Target, a DUF1349 domain-containing protein: MDVDIETLTGPLSADAGTDWFIDPATGAATATAPLRLVAPDGDFQLKAHVRAQLSATFDAGALFVHGGPDTWAKLALERSPEGADTIVTVVTRGVSDDANGVAVPVPGETWLRVSRVGGVYAFHHSADGARWSLARLFTLGPVDGHRVGVSSQSPTGDGLTVSFTDVTLDPSTLADVRDSS

Starting design, a 94-residue minibinder: MTLYEALRELVTAGYRGHYTEEDLRERYEELREAARDLGGEDGRELRAIEDEFRRLLETPPPRTPEEKLERYIRSNPIIRKFRDFFRAYAAKNR

Co-folded model of the target and the binder:
């Protein structure tokens, strides 16, 4: 895999009012949050340590899979409407299918992992970067031209800077999607 | 409350269907007050969006799940106009 992970490492700032979401009730699309993406060949595991001071509802830092304007997915550390920092996943095939997950044990901080296994993506999260919990298993159709990386967003807030550190992109195949190690 | 803050609060209350009717009404009234002296093209644009939203709020509040979904479908385009205005306003005034 010949990709430059330095483009994924470091701070990424989002302007106020930015997001990626295609409303499932109306079909209205928003695609304004910044992305930094690379294009790995074959299977991979992208991991990052994600940190942010999430101040407004829906502020988030995320790993992001991009297949096109209506074909994408994100795995986010996101501030919920209830004020908790949670794992949120969004899978978009035409419209967005979002799922709220667990609150993270340390506010504003988590490890996130995106794995590709053939034509299948898996999202995981971890409190310590070592033991992983599966958040979502899904497809986005044919993977030709897909890119993967990082995003930040402040859909209802004042803007946000997210730190992405310890970023690695391993070109191997994840042997067990439920592997908590 | 500043106009920036009032816009943010209204968008937060309405975005992705996260709201109660009471929240939306309260945020709308706060926005009207904060925006009363906004002039020029920005003022005209915002008042047009406010008028759309006022007309929606004048209809009866939803009671059933079906009515709540219909209300969201009707309100969502207006909330998106407020968010687009907020984003443009924030870029000029942050």

The site on the target combined strand residues, including Phe21, Asp23, Thr30, Phe58 and Asp98, with loops bearing Ala16, Asp19, Thr26 and Pro155 through Asp158. The binder faced it with helix 1, the following loop and helix 4. All structures and binding outcomes here were computed, and none was measured. Each mutant was made from, and compared with, the best design so far, termed the incumbent.

Binder His18, a loop residue that only grazed target Pro81, was changed to Tyr. The mutant was predicted to be a poorer binder than the incumbent and was set aside. It could not be placed reliably on the target, so the cause was uncertain, although the larger ring may have fitted badly.

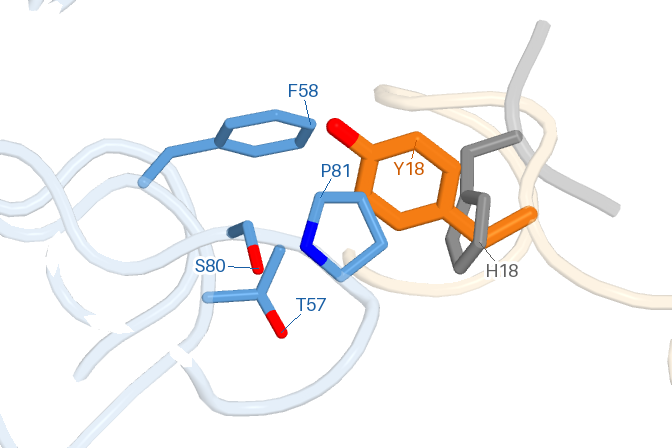
Binder His18 (gray) to Tyr (orange), overlaid on the earlier pose, with target Thr57, Phe58, Ser80 and Pro81 in blue. Here and below, any dashes link polar atoms that lie close in one sampled model; the text follows the consensus of the predictions, so the two can differ.

In the same loop, Arg16 to Glu replaced a side chain that formed a salt bridge with target Asp19 and lay against Phe21 and Phe58, near the like-charged Lys74. Predicted affinity went down, and Arg16 stayed. No dependable pose emerged. A carboxylate would probably be repelled by target Asp19 and cover the aromatic rings less well.

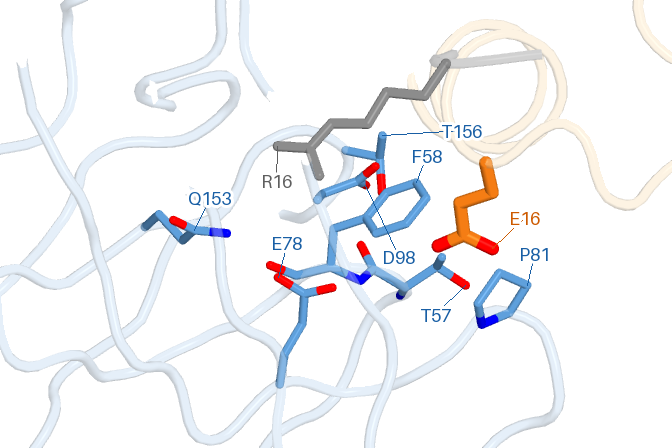
Binder Arg16 to Glu, overlaid on the earlier pose, with target residues including Phe58, Glu78 and Asp98.

Asn76 to Leu, in helix 4, removed an amide that touched and hydrogen-bonded to target Thr26. So substituted, the binder was expected to bind less strongly, and the incumbent stood. The mutant's placement was uncertain, but a purely nonpolar side chain may have suited the threonine hydroxyl poorly.

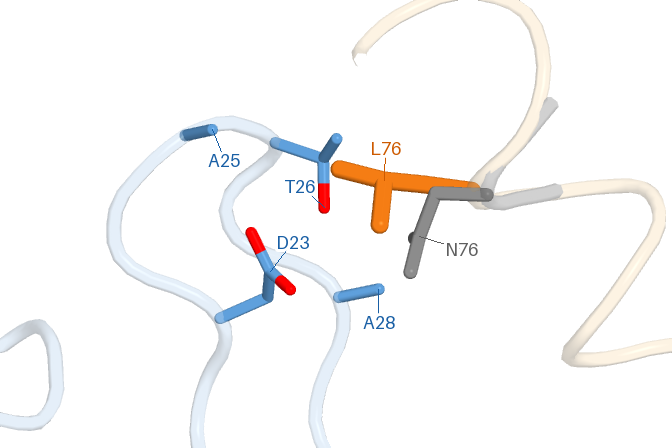
Binder Asn76 to Leu, overlaid on the earlier pose, with target Asp23, Ala25, Thr26 and Ala28.

Binder Tyr72, in helix 4, hydrogen-bonded to target Asp23 and rested against Asp23 and Ala25. Changing it to Leu gave a poorer predicted binder, which was dropped. Its contacts could not be assigned with confidence. Leucine lacks both the hydroxyl and the flat ring, and either loss could have mattered.

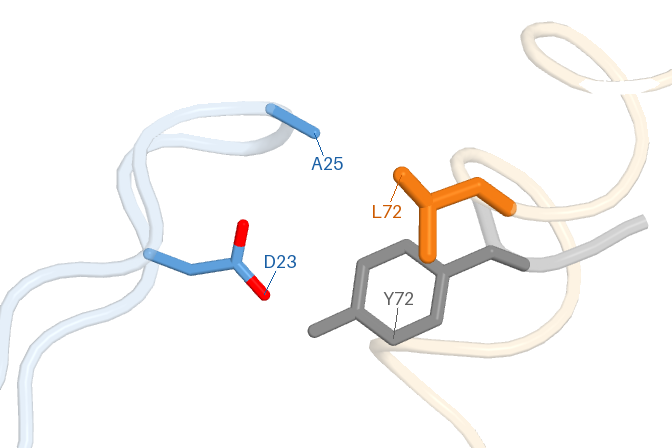
Binder Tyr72 to Leu, with target Asp23 and Ala25.

Arg80 to Leu altered a helix 4 residue that lay on target Ala28 and hydrogen-bonded to Thr30 and the Ala29 backbone. Computed affinity rose, and the mutant became the incumbent. Leu80 only brushed target Ala28, while binder Arg83 gained contact with target Gly17. The arginine's hydrogen bonds may not have repaid the cost of ordering and desolvating a long, charged side chain.

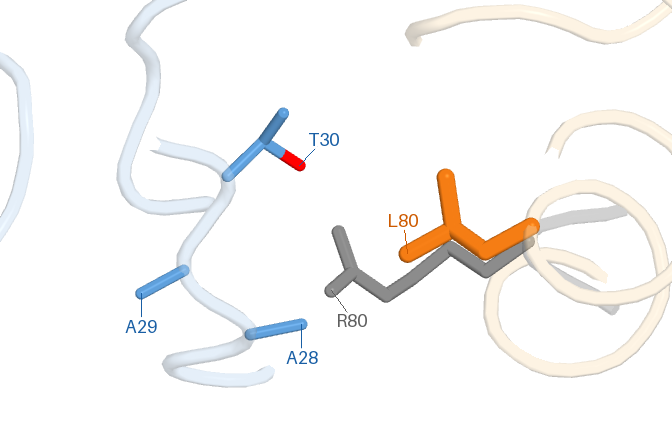
Binder Arg80 to Leu, with target Ala28, Ala29 and Thr30.

Binder His18, which now rested against target Phe58 and Pro81, was changed to Ala. The mutant was expected to bind about as strongly as the incumbent and was not adopted. Ala18 made no persistent contact, suggesting that the histidine contributed little and that this loop position tolerated a smaller residue more readily than a larger one.

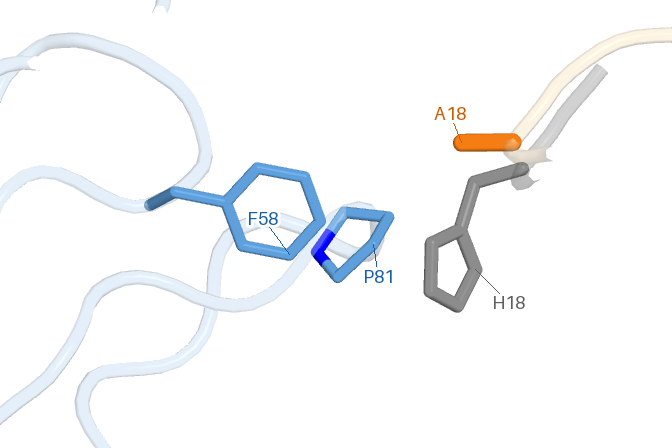
Binder His18 to Ala, with target Phe58 and Pro81.

Asn76 to Leu was then made in the Leu80 background, where the asparagine still touched and hydrogen-bonded to target Thr26. The mutant was modelled as a poorer binder, and Asn76 remained. Leu76 lay against target Asp23 and Thr26 without a hydrogen bond. Covering these polar groups with hydrocarbon was plausibly unfavorable.

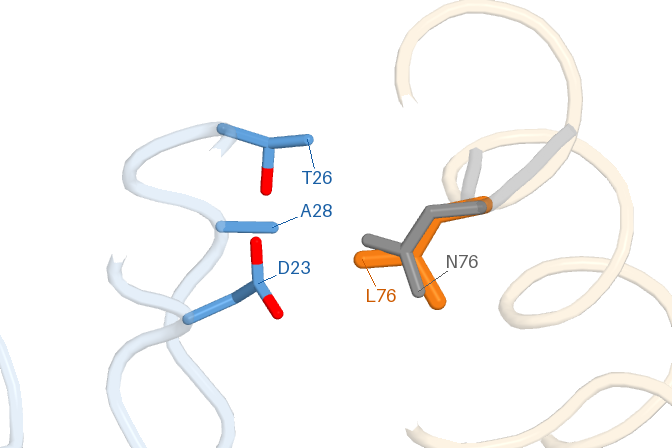
Binder Asn76 to Leu, with target Asp23, Thr26 and Ala28.

Arg87 to Ala shortened a helix 4 side chain that contacted target Gly17 and Thr32. Predicted affinity went up, and the substitution was carried forward. Ala87 sat against target Ala16, and binder Val11 gained contact with target Thr156, although binder Asn76 lost its hydrogen bond to target Thr26. The small, helix-favoring residue may have let the binder settle more comfortably against the target loops.

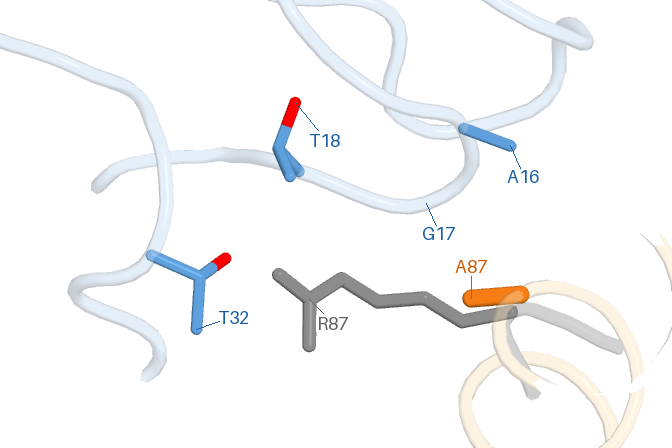
Binder Arg87 to Ala, with target Ala16, Gly17, Thr18 and Thr32.

Binder Tyr15, in the loop after helix 1, hydrogen-bonded to target Asp19 and nestled against Phe58, Pro155 and Thr156. With Gly in its place, the binder was expected to bind far less strongly, and Tyr15 was kept. No reliable pose was obtained. Glycine probably forfeited both the packing and the hydrogen bond, and may also have loosened the loop.

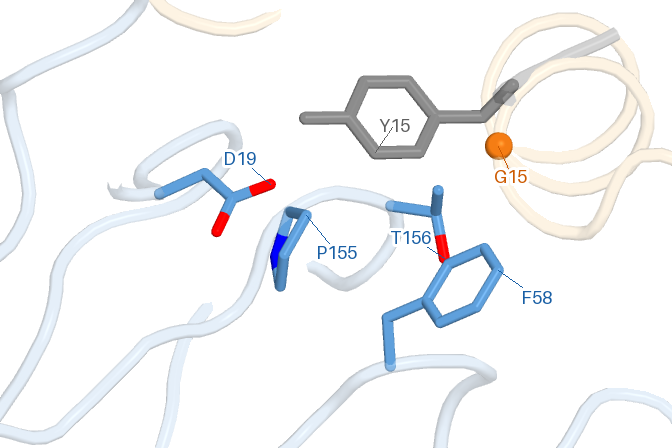
Binder Tyr15 to Gly, overlaid on the earlier pose, with target Asp19, Phe58, Pro155 and Thr156.

Ala90 to Val enlarged a helix 4 residue that had no lasting contact with the target. The mutant was predicted to be a better binder and became the incumbent. Val90 reached target Ala16 and Asp158, so its added methyl groups probably filled space that alanine had left open.

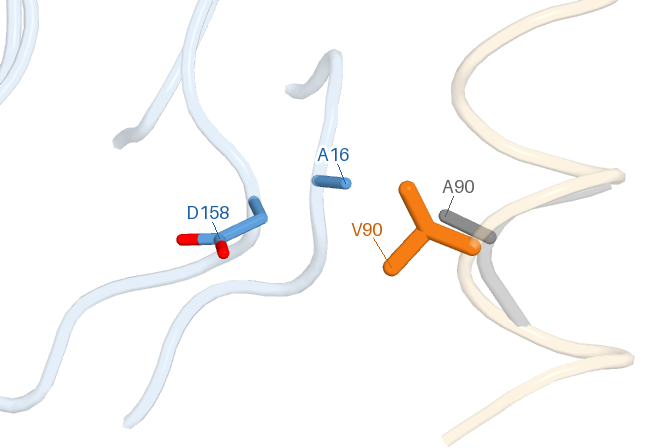
Binder Ala90 to Val, with target Ala16 and Asp158.

Arg63 to Glu reversed the charge of a binder loop residue that made no consistent target contact. Computed affinity fell sharply, and the incumbent stood. The mutant had no well-defined pose, and direct contacts did not explain the result. Longer-range repulsion from the acidic site or a disturbed binder loop were possible causes.

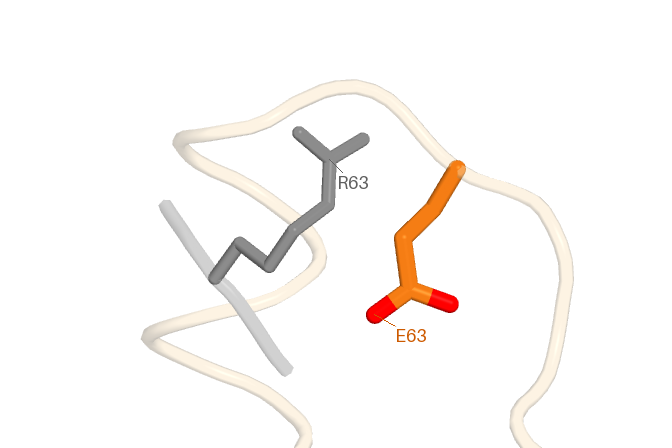
Binder Arg63 to Glu, overlaid on the earlier pose, with no target residue near enough to draw.

Binder Tyr4, in helix 1, touched and hydrogen-bonded to target Asp158. With Arg substituted there, the binder was expected to bind more strongly, and this mutant replaced the incumbent. Arg4 formed a salt bridge with the same aspartate, whose carboxylate presumably favored a positive partner over a neutral hydroxyl.

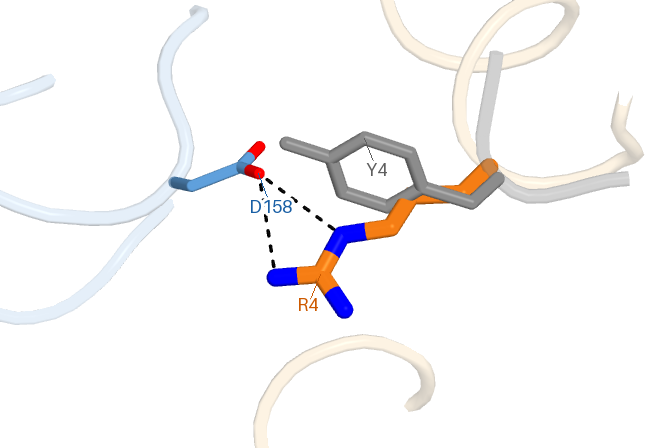
Binder Tyr4 to Arg, with target Asp158.

Arg16 to Tyr changed the binder loop residue that now formed salt bridges with target Asp19 and Asp98 and lay on Phe21, still near Lys74. The mutant was predicted to be on par with the incumbent, so Arg16 stayed. Tyr16 rested against target Phe21 and Asp23, and binder Asn76 gained a hydrogen bond to that aspartate. These contacts, with relief of the repulsion from target Lys74, may have offset the lost salt bridges.

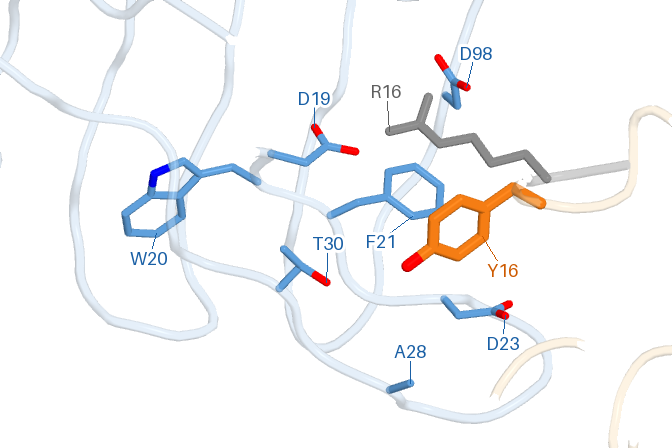
Binder Arg16 to Tyr, with target residues including Asp19, Phe21, Asp23 and Asp98.

Val11 to Tyr enlarged a helix 1 residue that sat against target Thr156. Modelled affinity dropped steeply, and Val11 was retained. Tyr11 touched target Pro155 and Thr156 and hydrogen-bonded to the Pro155 backbone, while binder Thr12 also met target Thr156. These added contacts did not account for the loss, though the bulky ring may have strained the fit nearby.

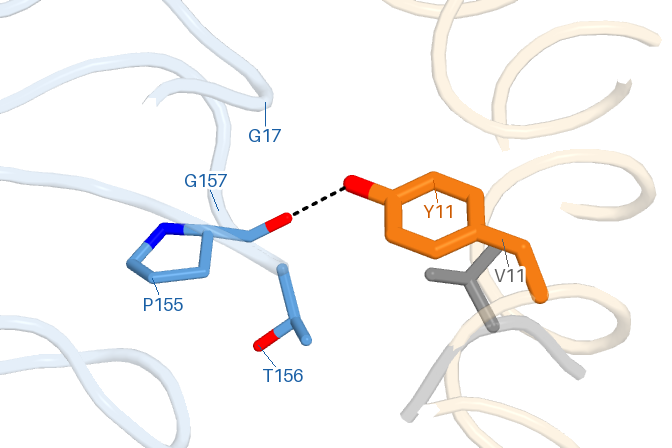
Binder Val11 to Tyr, with target Gly17, Pro155, Thr156 and Gly157.

Binder Arg8, in helix 1, had initially formed a salt bridge with target Asp158 but now only skimmed Thr156, Gly157 and Asp158. With Glu in its place, the binder was expected to bind far less strongly, and the mutant was discarded. Glu8 held no stable contact, and the binder took a different pose. Repulsion from target Asp158 may have displaced the helix.

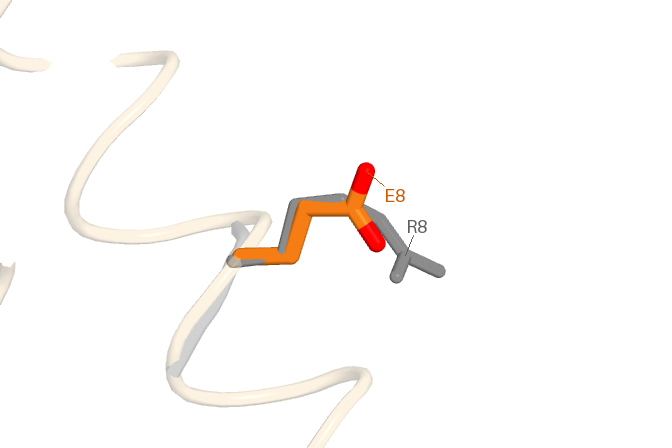
Binder Arg8 to Glu, with the earlier binder overlaid on the new pose and no target residue near enough to draw.

The best design of the series combined Tyr4 to Arg, Arg80 to Leu, Arg87 to Ala and Ala90 to Val. It ranked far above the starting design in predicted binding, and its interface was modelled with confidence.

Final design: MTLREALRELVTAGYRGHYTEEDLRERYEELREAARDLGGEDGRELRAIEDEFRRLLETPPPRTPEEKLERYIRSNPIILKFRDFFAAYVAKNR

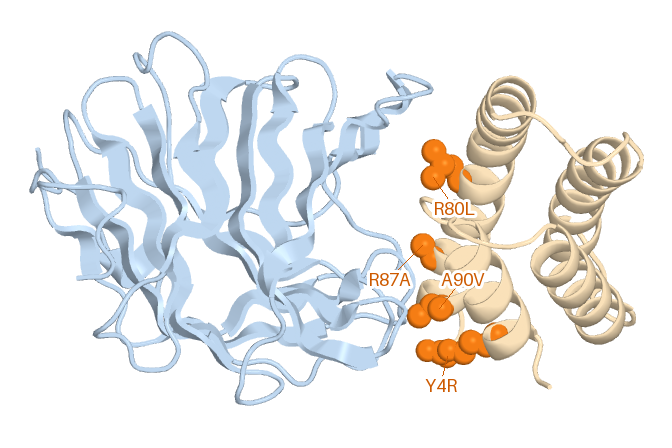
The final complex, with the target pale blue, the binder pale orange and side chains that differ from the start as orange spheres.

Overall, the predictions favored a binder anchored by Tyr15 and Tyr72, each offering a ring for packing and a hydroxyl to a target aspartate (Asp19 and Asp23, respectively). They preferred arginine at binder position 4, facing target Asp158, and polar Asn over Leu at position 76, beside target Thr26. Binder position 16 accepted either Arg or Tyr over target Phe21. Further along helix 4, modest nonpolar side chains fared better: Leu at 80, and Ala at 87 and Val at 90 against target Ala16.

The predictions disfavored tyrosine's bulk at binder positions 11 and 18, as well as the loss of either anchoring tyrosine. They also disfavored glutamate in place of binder Arg8, Arg16 or Arg63, which suggested avoiding such charge reversals against this aspartate-rich site, even at positions with little direct contact.